# Swaps in a minibinder against TipAS

The target was the TipAS antibiotic-recognition domain protein from Bacillota.

Target sequence: MLEALKEAMLSGDPAGEAAQRAADLHRQWLGFWWNHYSKEAHAGLARMYVEDERFKAYYDRVHPGAAEFLKEAILIYTGMKDR

Starting binder: NPPLTPREREYYELGVPMLDISLPFVAENATLADLKVYAAIFFDEDDYKQVDINDYEALKAKVYAKLQAKKDELKALLAQ

All structures and binding effects described here were computed, and none was measured.

## The target-facing sides of helices 1 and 2

The first variant combined E28W and A40L. In the starting design, which served as the baseline, the binder's Glu28 (helix 1) formed a salt bridge with the target's Arg54, and Ala40 (helix 2) grazed the target's His36 and Ala41. The model indicated essentially unaltered binding, so the baseline stayed. Trp28 found no lasting partner, while Leu40 rested against the target's Glu40 and Ala41. Either the salt bridge mattered little or the new packing offset its loss.

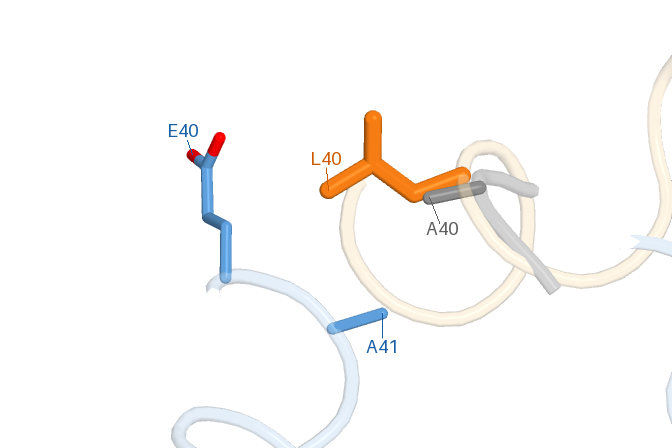
A40L beside the target's Glu40 and Ala41, with the old side chain in gray, the new one in orange and target residues in blue. In every panel, a dashed line is a polar contact in that particular model; the description keeps to bonds found in a majority of the models.

Next came V37K with F42I, both in helix 2. The binder's Val37 lay against the target's Ala41, Gly44, Leu45 and Met48, while Phe42 touched the target's Trp33 and made a backbone hydrogen bond to Asn35. The target was predicted to be bound about as well as by the baseline, and neither swap was kept. Lys37 retained only Gly44, and Ile42 shifted to the target's Trp34. Helix 1 gained contacts with the target's Tyr58 and Tyr59, which may have compensated.

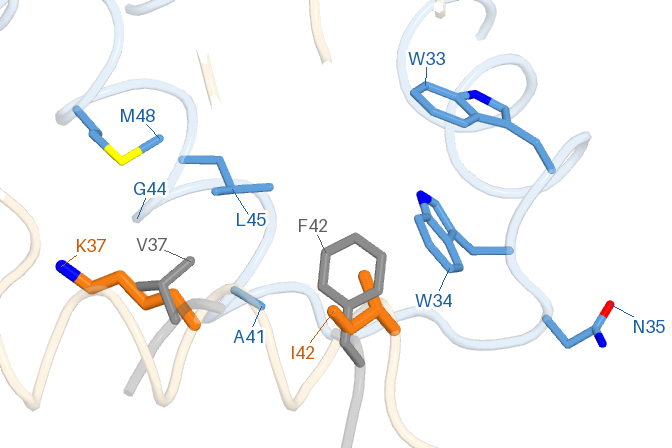
V37K and F42I among the target's Trp33, Trp34, Asn35, Ala41, Gly44, Leu45 and Met48.

N29T and Y38I replaced the binder's Asn29, hydrogen-bonded to the target's Arg54, and Tyr38, which leaned on the target's Met48. Given these swaps, the model expected little change in binding, and the baseline stood. Thr29 still bonded to Arg54 and Ile38 still met Met48, so each apparently did its predecessor's job.

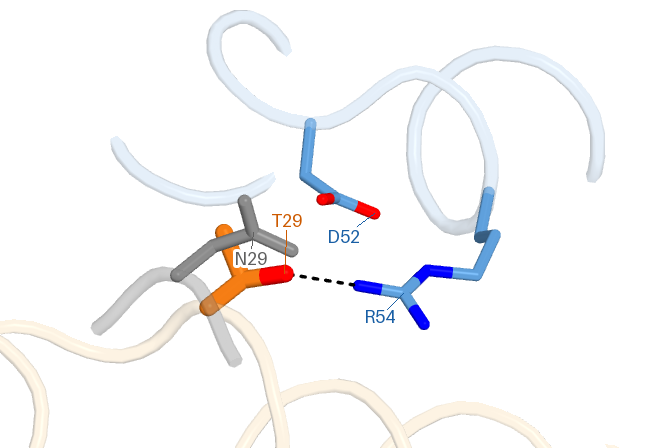
N29T near the target's Asp52 and Arg54.

F25E was paired with I41N. The binder's Phe25, in helix 1, sat against the target's Met48, Asp52 and Phe55. Its Ile41, in helix 2, touched the target's Trp34 and Leu45 and shared a backbone hydrogen bond with Asn35. In the calculation, the pair hurt binding severely and was dropped. The variant could not be placed reliably on the target, so its contacts were unknown. Putting polar groups into two largely hydrophobic sites was a plausible cause, though the blame could not be divided.

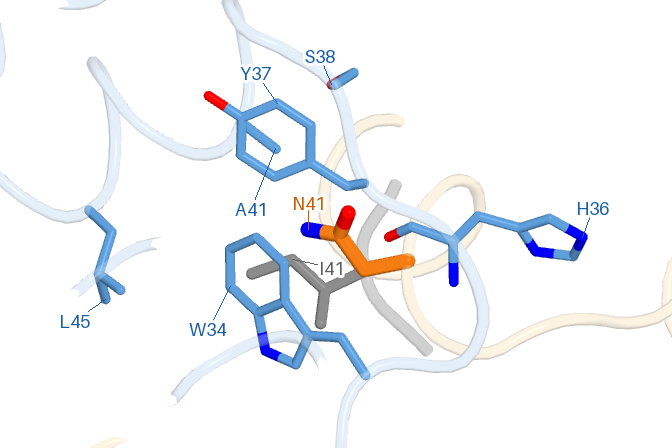
I41N with the target's Trp34, His36, Tyr37, Ser38, Ala41 and Leu45.

E8R and A40R introduced arginines at the binder's Glu8, which lay against the target's Phe32, and Ala40, which lightly met His36 and Ala41. Modelled binding was about the same, and the baseline was retained. Arg8 still touched Phe32, while Arg40 met the target's Ala41 and hydrogen-bonded to Ser38. Position 8 may have needed only a stretch of hydrocarbon against the ring, which either residue could supply.

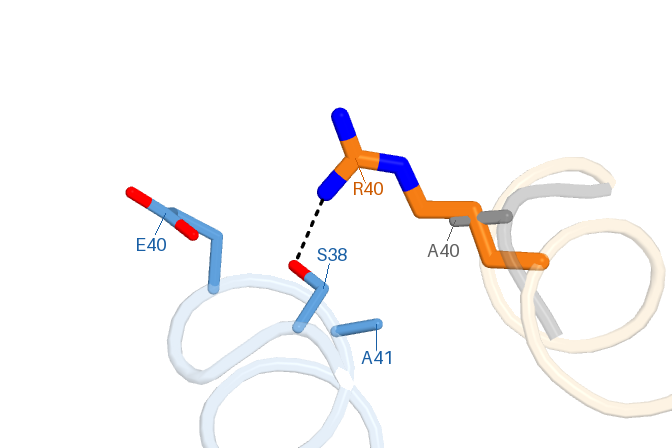
A40R beside the target's Ser38, Glu40 and Ala41.

Another variant carried F25P and F42M, replacing the binder's ring against the target's Met48, Asp52 and Phe55 and its ring against Trp33. The target was expected to be bound far worse than by the baseline, and both swaps were discarded. No dependable pose emerged. Proline removes the aromatic surface and tends to disrupt helices. Since both variants lacking Phe25 fared badly, while Ile had been tolerated at 42, position 25 was the likelier cause, although it was never changed alone.

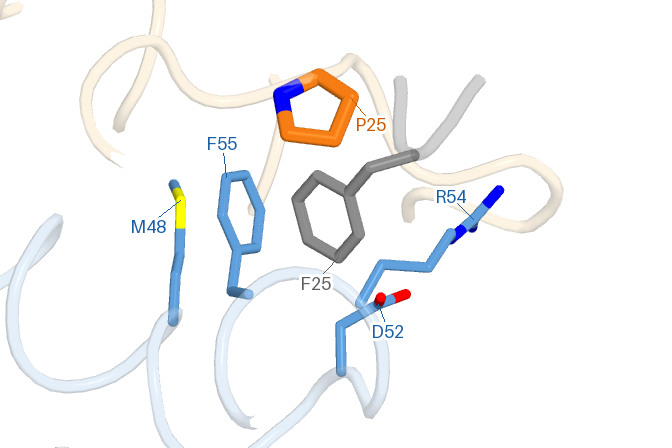
F25P, with the variant overlaid on the baseline's pose, near the target's Met48, Asp52, Arg54 and Phe55.

N29D alone put a charge on the binder residue that hydrogen-bonded to the target's Arg54. The model expected roughly unchanged binding, and the swap was not adopted. Asp29 formed a salt bridge with Arg54 but also sat near the target's negatively charged Asp52, so attraction and repulsion may have cancelled.

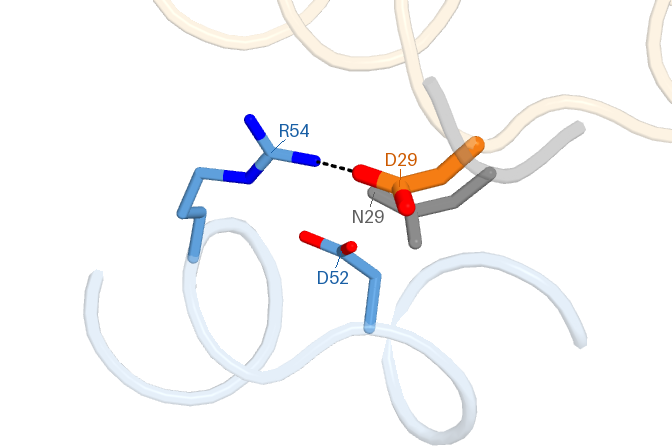
N29D near the target's Asp52 and Arg54.

A40L returned alongside I41L. The binder's Ala40 skimmed the target's His36 and Ala41, and Ile41 contacted Trp34, Leu45 and the Asn35 backbone. By prediction, the pair neither helped nor hurt binding, leaving the baseline in place. Both leucines touched the target's Ala41, and Leu41 kept the old contacts while adding a backbone hydrogen bond to His36. The binder's Phe42, however, lost the target's Trp33. An aliphatic side chain of the same size seemed to serve equally well at 41.

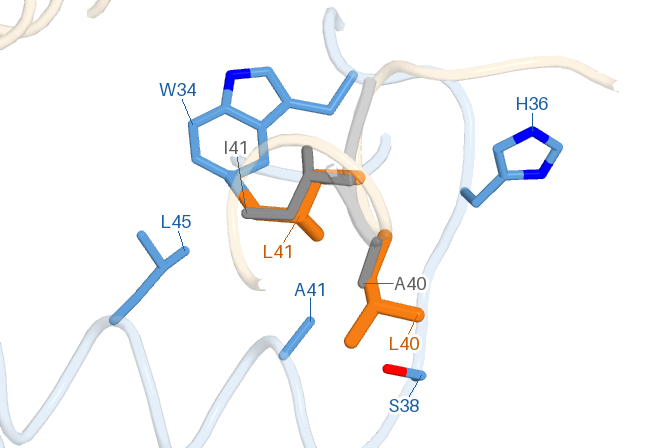
A40L and I41L among the target's Trp34, His36, Ser38, Ala41 and Leu45.

## Around the target's Phe32, Trp29 and Glu51

Y12M replaced a binder tyrosine in helix 1 that rested on the target's Phe32. The model reported essentially unaltered binding, and Tyr12 stayed. Met12 only brushed Phe32, suggesting that close packing from this position contributed little.

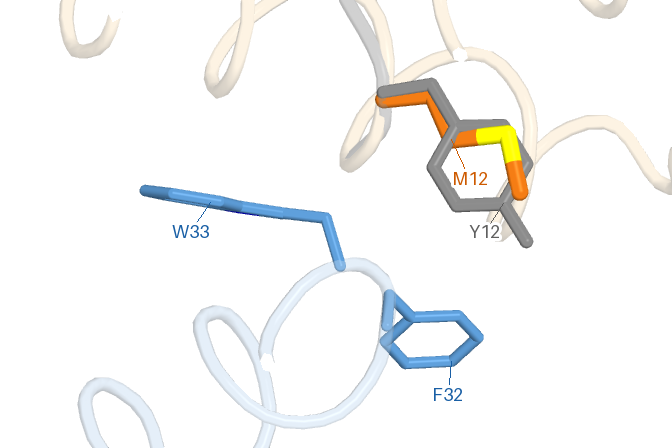
Y12M near the target's Phe32 and Trp33.

L14R was combined with D34N. The binder's Leu14 (helix 1) touched the target's Trp29, and Asp34 (helix 2) lay against the target's Met48, close to the like charge of Glu51. The target was predicted to be bound better than by the baseline, and this variant became the new baseline. Arg14 stayed against Trp29, while Asn34 kept Met48 and hydrogen-bonded to Glu51. The binder's Met18 and Leu19 also gained contact with the target's Trp33. Trading repulsion for a hydrogen bond was a likely benefit, and arginine can pair well with an aromatic ring, but neither swap was tested alone.

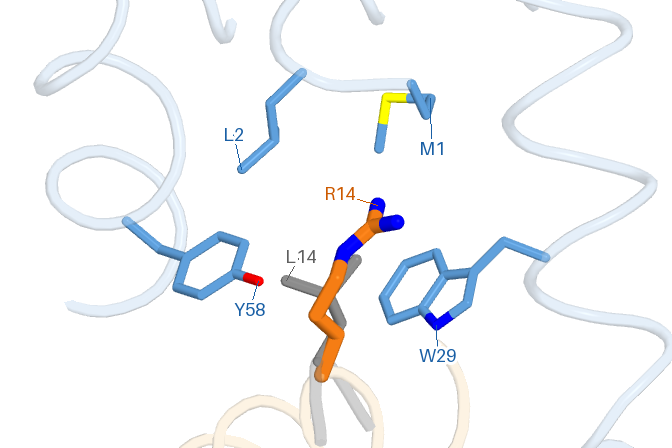
L14R with the target's Met1, Leu2, Trp29 and Tyr58.

E13K reversed the charge of the binder's Glu13, a helix 1 residue with no persistent target contact. Given this swap, the model expected improved binding, and it was carried forward. Lys13 had no persistent contact either, so the contacts did not explain the gain. An effect on long-range electrostatics or on the binder's own helix was possible.

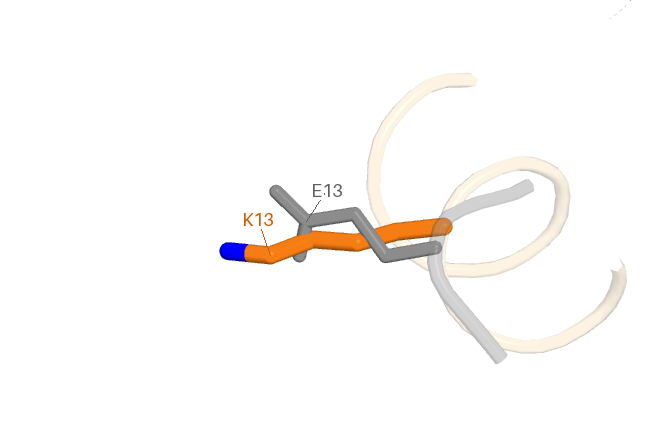
E13K, with no target residue near enough to be drawn.

G15A added a methyl group in helix 1, where the binder's Gly15 hardly reached the target's Trp29 and Trp33. The swap helped computed binding and joined the baseline. Ala15 nestled against both tryptophans. It probably filled a small hydrophobic gap, and alanine also favors a helix more than glycine does.

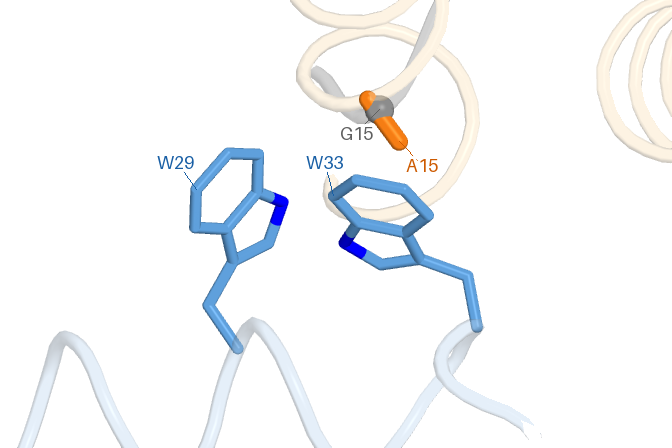
G15A beside the target's Trp29 and Trp33.

## Helix 2 against the target's Met48 and Trp34

N34D and Y38T altered two binder residues lying against the target's Met48, with Asn34 also hydrogen-bonded to Glu51. The model indicated greatly impaired binding, and the baseline was unchanged. Asp34 again put a negative charge beside Glu51, and Thr38 scarcely reached Met48. Both could have contributed. The earlier tolerance of Ile38 suggested that this position needed hydrophobic bulk more than an aromatic ring.

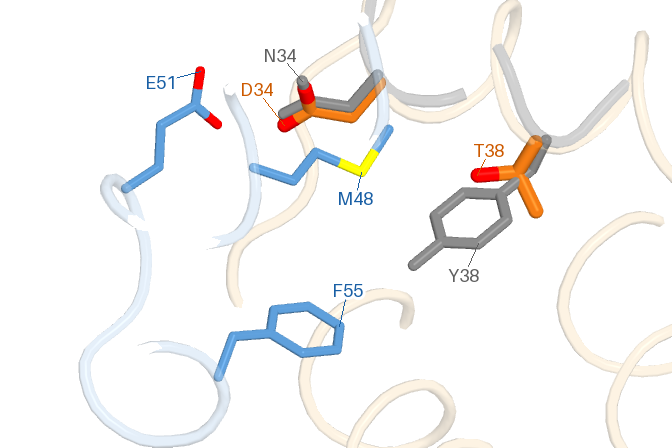
N34D and Y38T near the target's Met48, Glu51 and Phe55.

A40F and I41F placed two rings side by side. In the current baseline, the binder's Ala40 grazed the target's His36, while Ile41 touched the target's Trp34 and Ala41 and bonded to His36 backbone to backbone. The target was predicted to be bound much worse than by the baseline, so the pair was dropped. Phe40 spread over the target's His36, Tyr37, Ser38 and Ala41. Phe41 met Trp34, His36 and Ala41, with its backbone bond moving to Asn35, while the binder's Phe42 lost its hold on Asn35. The rings may have crowded the target's loop, since leucines had been accommodated at both positions.

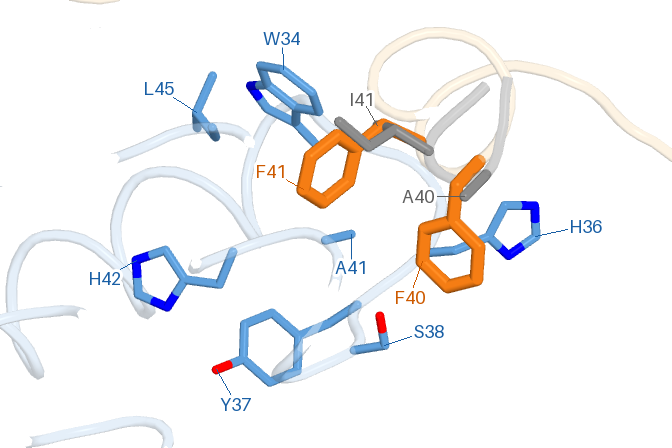
A40F and I41F among the target's Trp34, His36, Tyr37, Ser38, Ala41, His42 and Leu45.

## Around the target's Trp33

L74Q changed the binder's Leu74, which reached the target's Trp33 from helix 4. The model expected diminished binding, and Leu74 was retained. Gln74 made only glancing contact with Trp33, and the binder's Arg7 lost touch with the target's Phe32. The polar amide was probably a poorer cover for the indole ring.

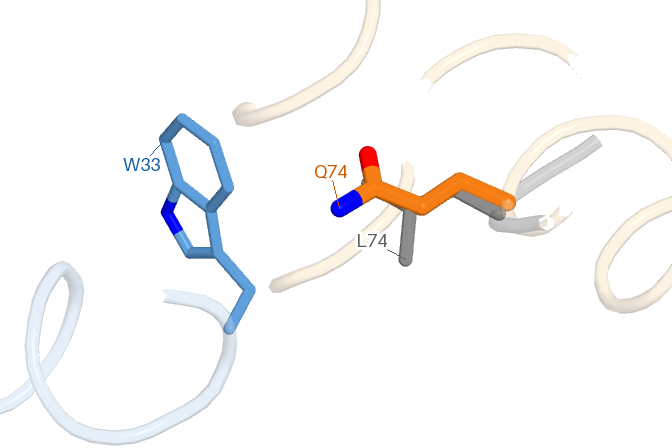
L74Q beside the target's Trp33.

L19D replaced the binder's Leu19, which met the target's Trp33 from helix 1. In the prediction, the swap hurt binding badly, and it was not kept. Asp19 still touched Trp33, but the binder's Arg7 lost the target's Phe32 and its Asn29 lost a hydrogen bond to Asp52. Holding a carboxylate against a tryptophan likely cost it water without providing a charged partner.

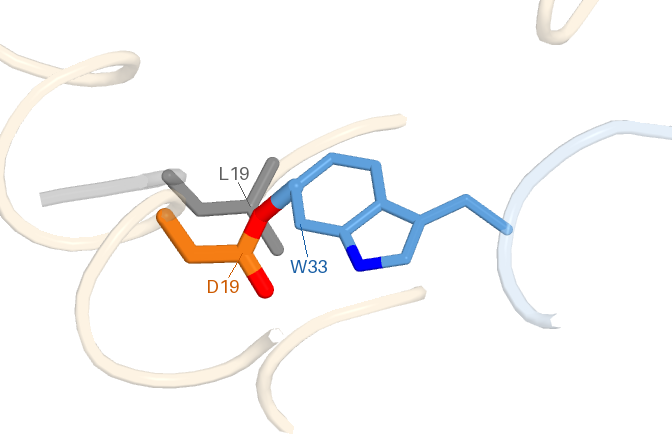
L19D beside the target's Trp33.

## The whole interface

The best design carried E13K, L14R, G15A and D34N. It was predicted to bind far better than the starting design, and its interface was modelled with confidence.

Final binder: NPPLTPREREYYKRAVPMLDISLPFVAENATLANLKVYAAIFFDEDDYKQVDINDYEALKAKVYAKLQAKKDELKALLAQ

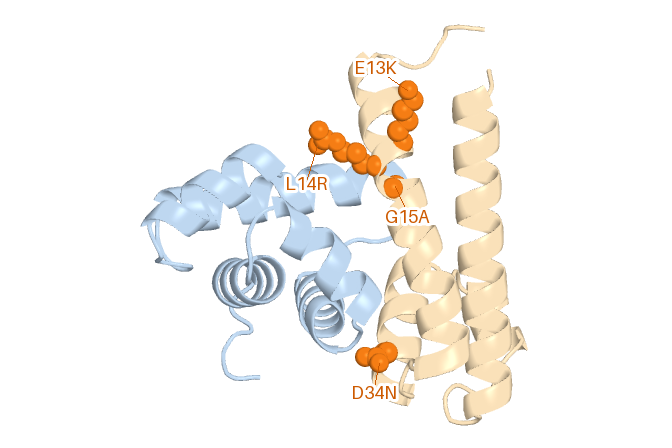
The final complex, with the target in pale blue, the binder in pale orange and the side chains that differ from the start as orange spheres.

The predictions favored hydrophobic cover for the target's Trp29 and Trp33, from a small alanine at binder position 15 and leucines at 19 and 74. The binder's Tyr11, Met18 and Ile21 extended the interface across the target's Trp29, Phe32, Phe55 and Tyr58, though they were never varied. Around the target's Met48, the predictions favored keeping Phe25, a bulky hydrophobic residue at 38 and a neutral hydrogen-bonding residue at 34, facing Glu51. Binder position 41 suited isoleucine or leucine. Lys13 was favored for reasons the contacts left open, and Arg14 only as a partner of Asn34.

Binder positions 8, 12, 28, 29, 37 and 42 accepted some substitutions with little predicted effect, as did 40 with leucine or arginine. The predictions argued against polar or acidic side chains in place of the leucines on the target's Trp33 and, less certainly because those swaps came in pairs, against losing Phe25, an acid beside the target's Glu51, a small polar residue at 38, asparagine at 41, and adjacent phenylalanines at 40 and 41.